# Substitutions in a minibinder against a radical SAM protein

The target was a radical SAM protein from Eubacteriales, or possibly one domain of it.

Target sequence: MTDQWGRTIDYLRVSVTDRCNLRCRYCMPRGVELCSHSDTLRYEELLRVCAAAVALGVTRFKITGGEPLVRRDCAAFLARLKALPGVEQVTLTTNALLLSQCLDELAGAGVDGINISLDTLDPERYRRITGFDGGAVEQVLTALDDCVRRGIRTKINAVLLPETRDEPPRLAAGWG

Starting binder sequence: EHWRADILDIKTGETAEVEGDSPEEIMKKIAREALKNGGMAPFKLFPKSRSAPMFAATNEAADELERKRPSFDVHDRELQ

Co-folded model of the target and the binder:
Amino acid sequence: MTDQWGRTIDYLRVSVTDRCNLRCRYCMPRGVELCSHSDTLRYEELLRVCAAAVALGVTRFKITGGEPLVRRDCAAFLARLKALPGVEQVTLTTNALLLSQCLDELAGAGVDGINISLDTLDPERYRRITGFDGGAVEQVLTALDDCVRRGIRTKINAVLLPETRDEPPRLAAGWG
Amino acid sequence: EHWRADILDIKTGETAEVEGDSPEEIMKKIAREALKNGGMAPFKLFPKSRSAPMFAATNEAADELERKRPSFDVHDRELQ
Repeated sequence: MTDQWGRTIDYLRVSVTDRCNLRCRYCMPRGVELCSHSDTLRYEELLRVCAAAVALGVTRFKITGGEPLVRRDCAAFLARLKALPGVEQVTLTTNALLLSQCLDELAGAGVDGINISLDTLDPERYRRITGFDGGAVEQVLTALDDCVRRGIRTKINAVLLPETRDEPPRLAAGWG
Repeated sequence: EHWRADILDIKTGETAEVEGDSPEEIMKKIAREALKNGGMAPFKLFPKSRSAPMFAATNEAADELERKRPSFDVHDRELQ
């Protein structure tokens, strides 16, 4: 579908679950706050919607949710989505706590990129932001290294909060 | 079959409800609303009692939002 200036809707972000394994202070989709107390769409329903979007010109999909990797069979869904004719890019946004154990399946699914949410390298700040044990920072960094070793396009997404405002440059330099 | 969506107008904060008899019909209405509103529309899509939040955009609008979010490509070692 194209407007009078030749613009088309090219991109769709899809939340596949409202469940998450973190309790973040700012949890749930940025820019939109929607009620999260409902059963999510079945994968078959999601694929029908994504196919309809492709027919309108959508070529890029970003999969998120609460935490998409807590939903069973997420990698299989990503594979089916990537296989739809017309889909050019499928990326996943994850807090990465479950990423290392899913990575073989995600690579096999053909995911074009993984965006890792990591707001701080400081274990104490991590606990305050997410409600989760700060030792998880090393787990996330290990998952990040695993993605890079496999050649998967990887980015770190950080939220600018007052207590983390100066960290994004340090996050980029953290590997060295 | 019945599909419903609540579409957020990001300029006013108001929600518009649309309906369709197929995924194709409702996605078409959502795309039209997104194009009217600067090339983007957050929405919540319902088949029956289930729902999912989604966000439709032009690539231009999506890229602009990504520029506002701090992110770092870990394959790029240049910081300054």

Nothing was measured at the bench: all structures and effects on binding are computed predictions.

## The paired strand

The first mutant carried F55Y, and its predicted affinity was lower than that of the starting design, which remained the incumbent. In the binder's fourth strand, both phenylalanine and tyrosine lay against target Y11 and R13 and made a backbone hydrogen bond with R13. The added hydroxyl may have been costly to bury, but these unchanged contacts did not explain the result.

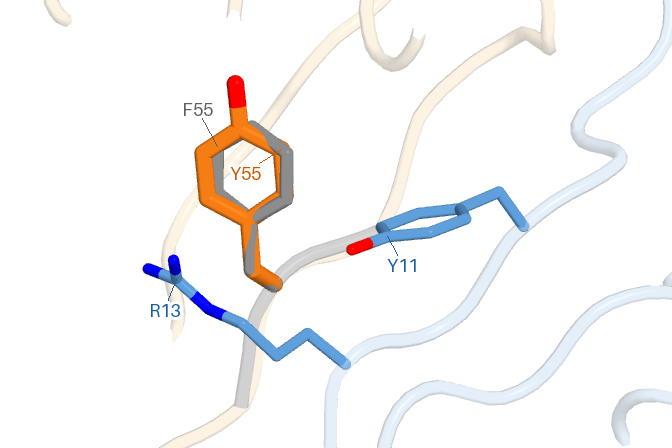
F55Y, with the old side chain in gray, the new one in orange, and target Y11 and R13 in blue. The close-ups each come from a single predicted structure, whose polar contacts are dashed; the text follows the consensus of the predictions, so the two can differ.

With F55L, the modelled interaction became much weaker. Leucine touched target V14 instead of Y11 and R13, and the backbone bond to R13 passed to binder A56, suggesting that the strand had slipped out of register. Since tyrosine had preserved the pairing, a flat aromatic ring here probably helped align the strand.

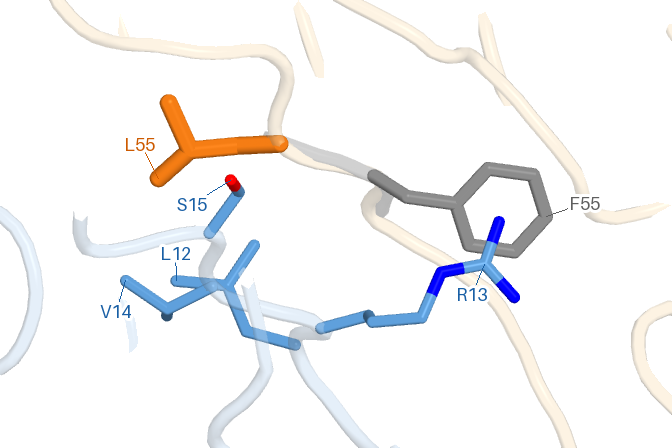
F55L with target L12, R13, V14 and S15, the old binder superimposed on the new pose.

## The first helix, the tail and the strand between them

K28R, in the binder's first helix, left predicted affinity about the same. Arginine kept lysine's positive charge and its contact with target M1, and also reached target L56. The extra contact brought no evident benefit, and the substitution was not kept.

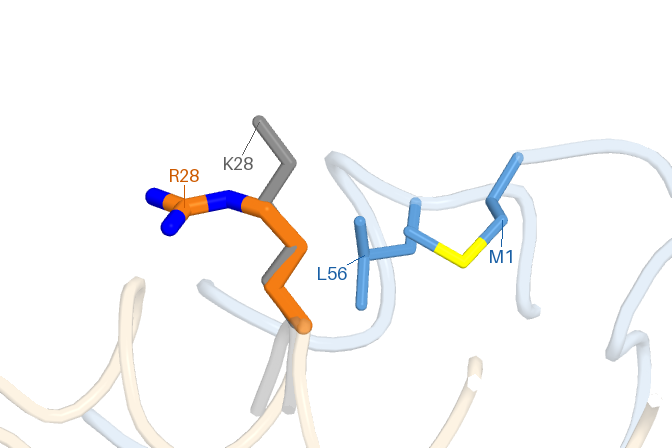
K28R beside target M1 and L56.

In the binder's tail loop, H75R was predicted to be harmful. Histidine had rested against target R153 and hydrogen-bonded to the backbone of target I152. Arginine still touched R153, but it lost the hydrogen bond and brought like charges together, either of which could account for the decline.

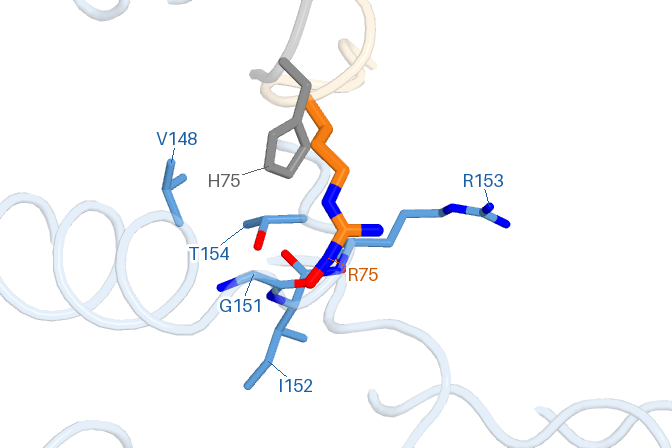
H75R with target V148, G151, I152, R153 and T154.

Predicted affinity fell sharply with P23Y. The compact proline in the first helix had fitted against R48 and V49 of a target helix, whereas the mutant could not be placed reliably on the target at all. A bulky ring probably did not fit between the helices, although there were no trustworthy new contacts to confirm this.

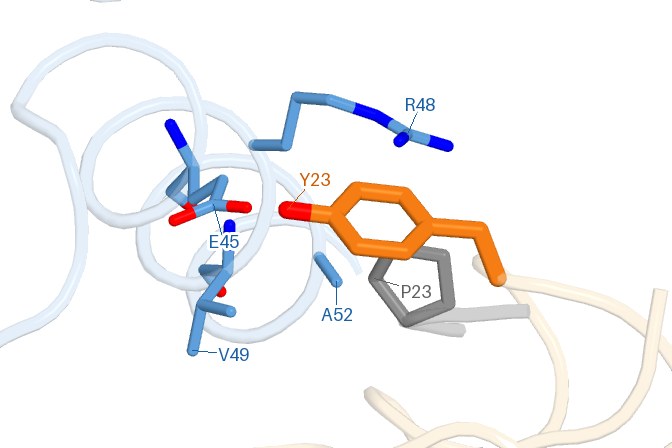
P23Y overlaid on the earlier design's pose, with target E45, R48, V49 and A52.

Back in the fourth strand, A56Q weakened the modelled interaction. Alanine had only grazed target I9, Y11 and L12, and glutamine found no stable partner. Contacts changed elsewhere too, with binder A31 leaving target I9 and binder R50 leaving target T40 and L41. A position with little contact may still have little room for a longer, polar side chain.

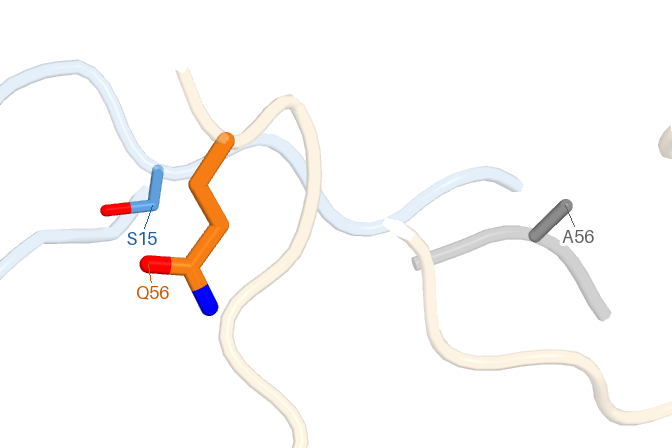
A56Q with target S15, the old binder superimposed on the new pose.

## The second helix and the loop beyond it

The tail substitution R77K made no appreciable difference to predicted affinity. Neither residue held a lasting contact with the target, and the positive charge was conserved. The starting design was still the incumbent.

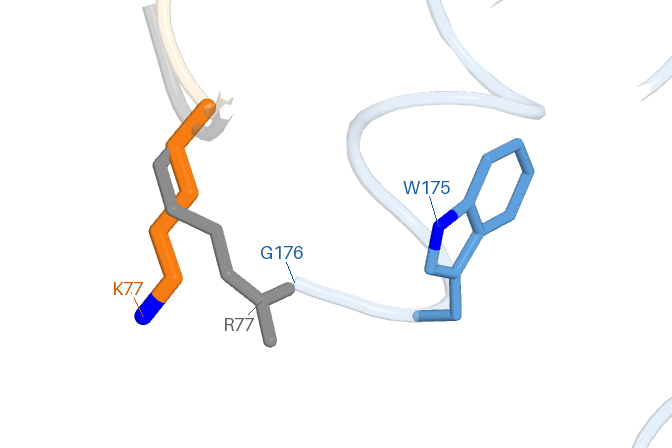
R77K near target W175 and G176.

Predicted affinity rose with R69Y, and this mutant became the incumbent. In the loop after the second helix, arginine had touched target N157, yet tyrosine made no persistent target contact. Elsewhere, a backbone hydrogen bond appeared between binder L35 and target R7. The benefit may have been indirect, since the local contacts did not account for it.

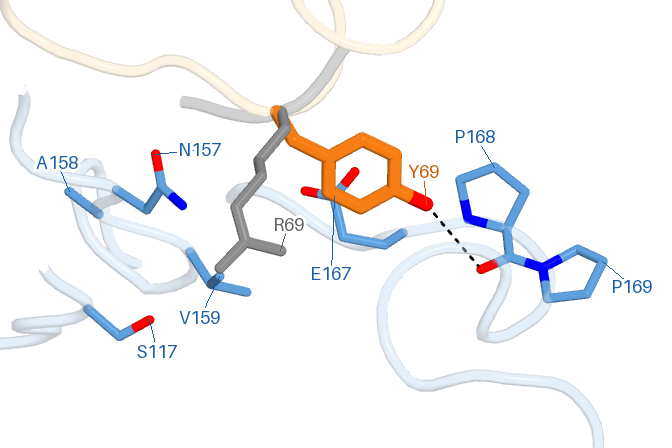
R69Y with target S117, N157, A158, V159, E167, P168 and P169.

At the same position, Y69Q lowered predicted affinity, so tyrosine stayed. Glutamine also lacked a stable target contact, but the bond from binder L35 to target R7 disappeared, as did the contacts of binder H75 with target V148 and I152. Tyrosine's advantage over two flexible, polar residues suggests that its ring influenced how the loop settled.

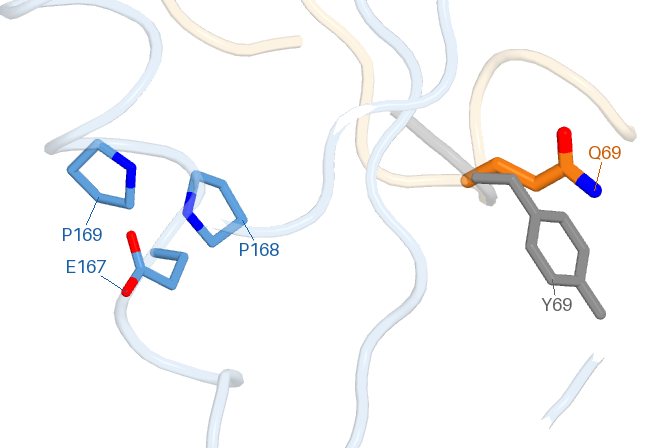
Y69Q near target E167, P168 and P169.

E60R, in the second helix, made the modelled interaction far weaker. Neither side chain engaged the target steadily, but the binder shifted, and its E24, K28 and A31 lost their respective contacts with target A52, M1 and I9. This helix lay by target R60 and K62, so reversing a negative charge may have made it less compatible with a positive patch.

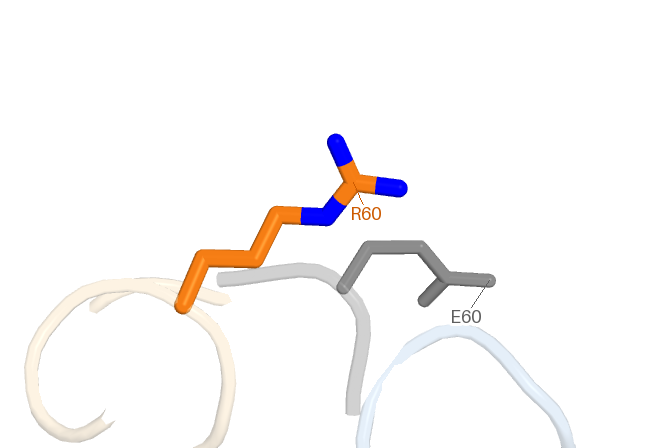
E60R, with the old binder superimposed on the new pose and no target residue near enough to draw.

## The third strand and the tail

With P47R, predicted affinity was higher, and the substitution joined R69Y in the incumbent. Proline in the third strand had touched target L41 and E45, while arginine kept only E45. Nearby, binder W3 gained contact with target E45, binder L45 reached target L41, and binder S51 formed a backbone hydrogen bond with L41. A positive charge plausibly suited the acidic E45, though no salt bridge from R47 was seen. Removing proline may also have relaxed the strand.

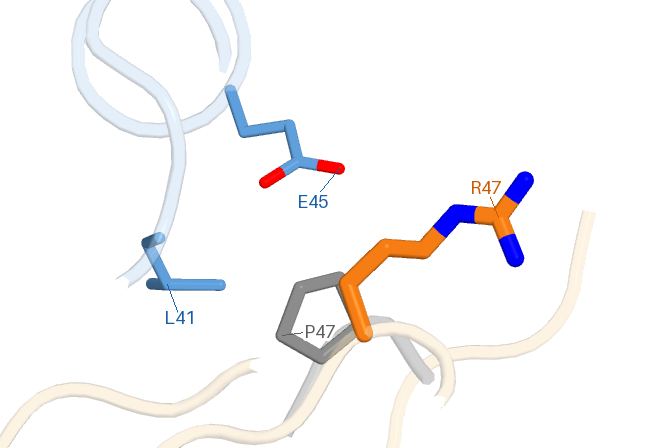
P47R beside target L41 and E45.

D76P was predicted to be harmless but no help, and was not carried forward. Aspartate had no regular partner on the target, whereas proline leaned on target V148. A new nonpolar contact in the tail was apparently too little to matter.

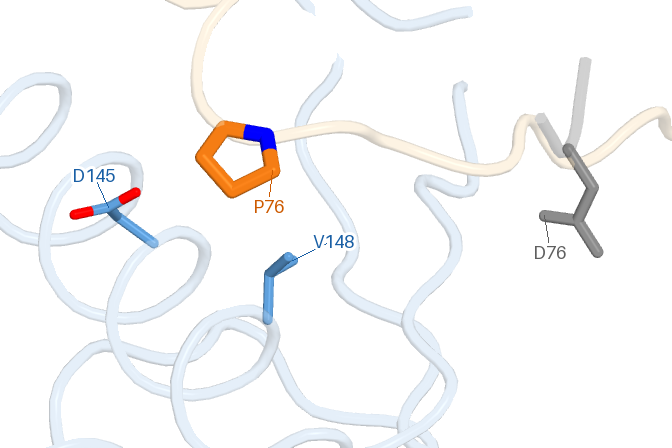
D76P with target D145 and V148, the old binder superimposed on the new pose.

Predicted affinity also held level with D76Y, leaving the incumbent in place. Tyrosine reached target V148 as proline had, while binder M54 lost contact with target L12. The similar results for three very different side chains suggest that position 76 was permissive.

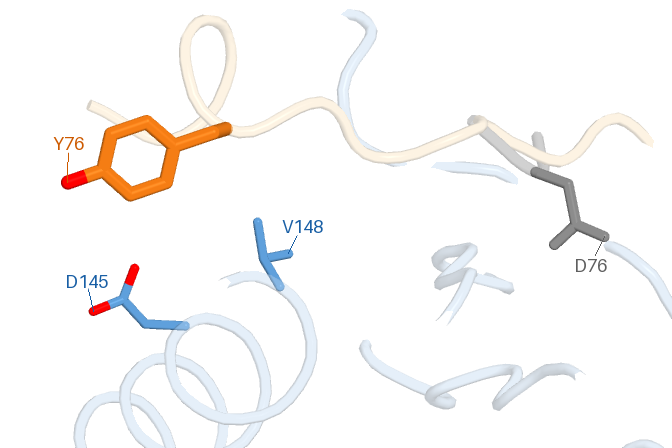
D76Y with target D145 and V148, the old binder superimposed on the new pose.

## Polar contacts around the second helix and tail

The modelled interaction was about as strong with E66R as without it. In the incumbent, this second-helix glutamate only brushed target K62, although they had formed a salt bridge in the starting design. Arginine sat near the like charge of target R60, and binder D63 lost its salt bridge to that residue. These changes looked unfavorable but had little net cost, and E66 was retained.

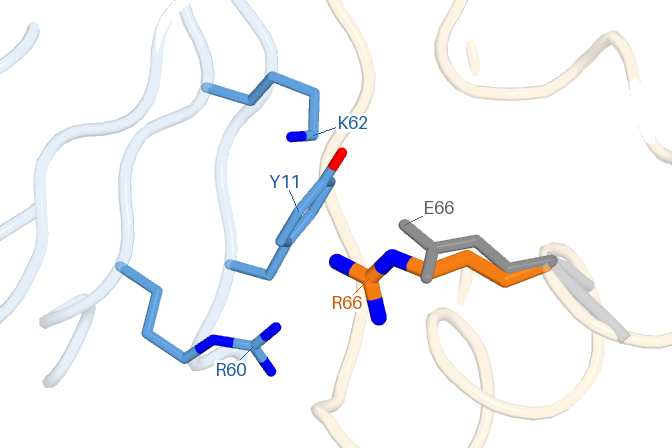
E66R with target Y11, R60 and K62.

A57L, in the fourth strand, scarcely moved predicted affinity and was set aside. Leucine preserved alanine's backbone hydrogen bonds with target D10 and Y11 and added packing against Y11 and R13. Binder F55 lost its own contact with Y11, however, and binder D63 lost its salt bridge, so gains and losses may have cancelled.

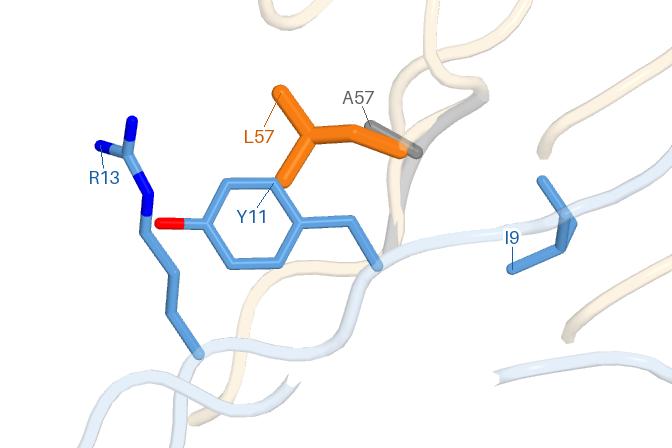
A57L beside target I9, Y11 and R13.

In the second helix, N59H was predicted to be neutral and was not adopted. Histidine gave up asparagine's packing against target D10, but kept the backbone hydrogen bond to it and still touched and hydrogen-bonded to target R60. Preserving those bonds probably made the exchange tolerable.

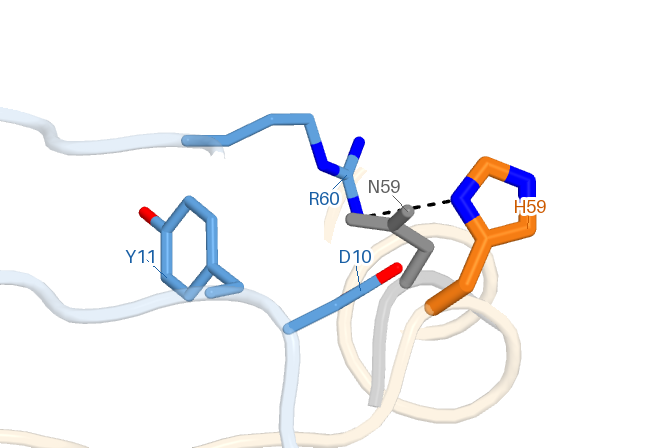
N59H with target D10, Y11 and R60.

R77G left predicted affinity essentially unchanged, and the incumbent stood. By this stage, binder R77 touched target G176 and hydrogen-bonded to the backbones of target A172 and G176. Glycine lost all of this, suggesting that these tail contacts contributed little or were offset by new packing from binder D73 and V74.

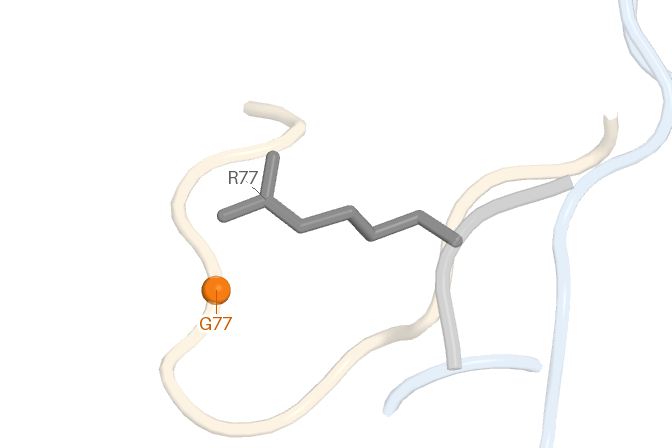
R77G, with the old binder superimposed on the new pose and no target residue within drawing range.

With D63E, the modelled interaction was neither clearly stronger nor weaker, so aspartate stayed. The longer glutamate kept the negative charge on the second helix but lost the salt bridge to target R60 and found no steady replacement. As with E66R and A57L, the bridge appeared dispensable.

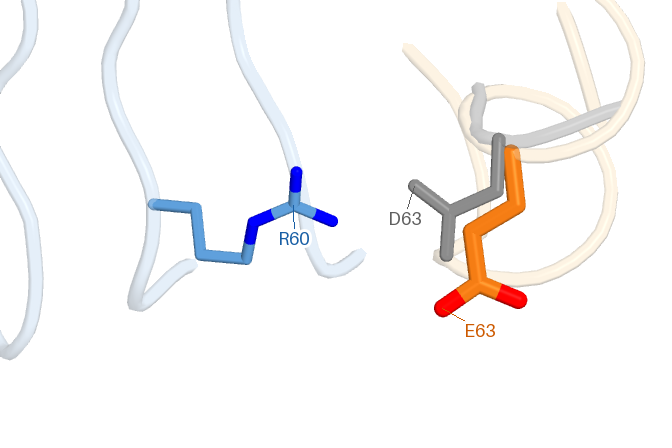
D63E near target R60.

## What this target wants from a binder

The best design combined R69Y and P47R, and its predicted affinity was far higher than that of the starting binder.

Final binder sequence: EHWRADILDIKTGETAEVEGDSPEEIMKKIAREALKNGGMAPFKLFRKSRSAPMFAATNEAADELERKYPSFDVHDRELQ

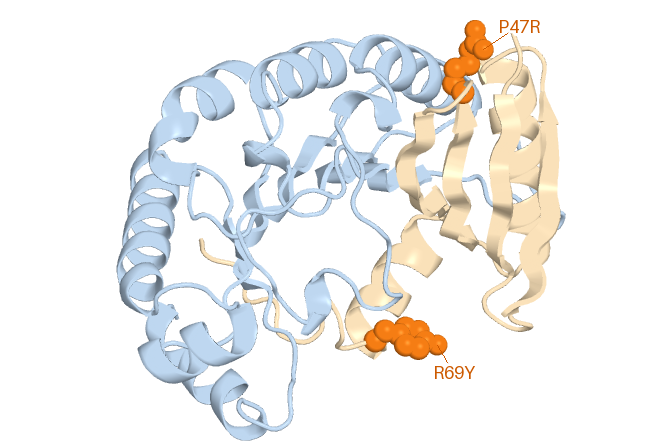
The final complex, with the target in pale blue, the binder in pale orange, and the substituted side chains R47 and Y69 as orange spheres.

The predictions favored a binder whose fourth strand paired with the target strand running from D10 to S15, through the backbones of binder P53, F55 and A57. Phenylalanine did better than tyrosine or leucine at 55, and the small alanine did better than glutamine at 56. Alongside, nonpolar binder residues P23, M27, A31, A34, L35, F43, L45 and M54 covered a surface that included target I9, L12 and V49. Of these, only P23 was varied, and it appeared to need a compact side chain.

Around that core, the predictions favored arginine at binder position 47, beside target E45, along with tyrosine at 69 and glutamate at 60, even though the latter two made no steady target contact. They argued against bulk at 23, loss of the ring at 55, and arginine at 60 or 75. The substitutions tried at binder positions 28, 57, 59, 63, 66, 76 and 77 were tolerated without benefit, so gaining or losing an individual contact was, on its own, a poor guide to predicted affinity.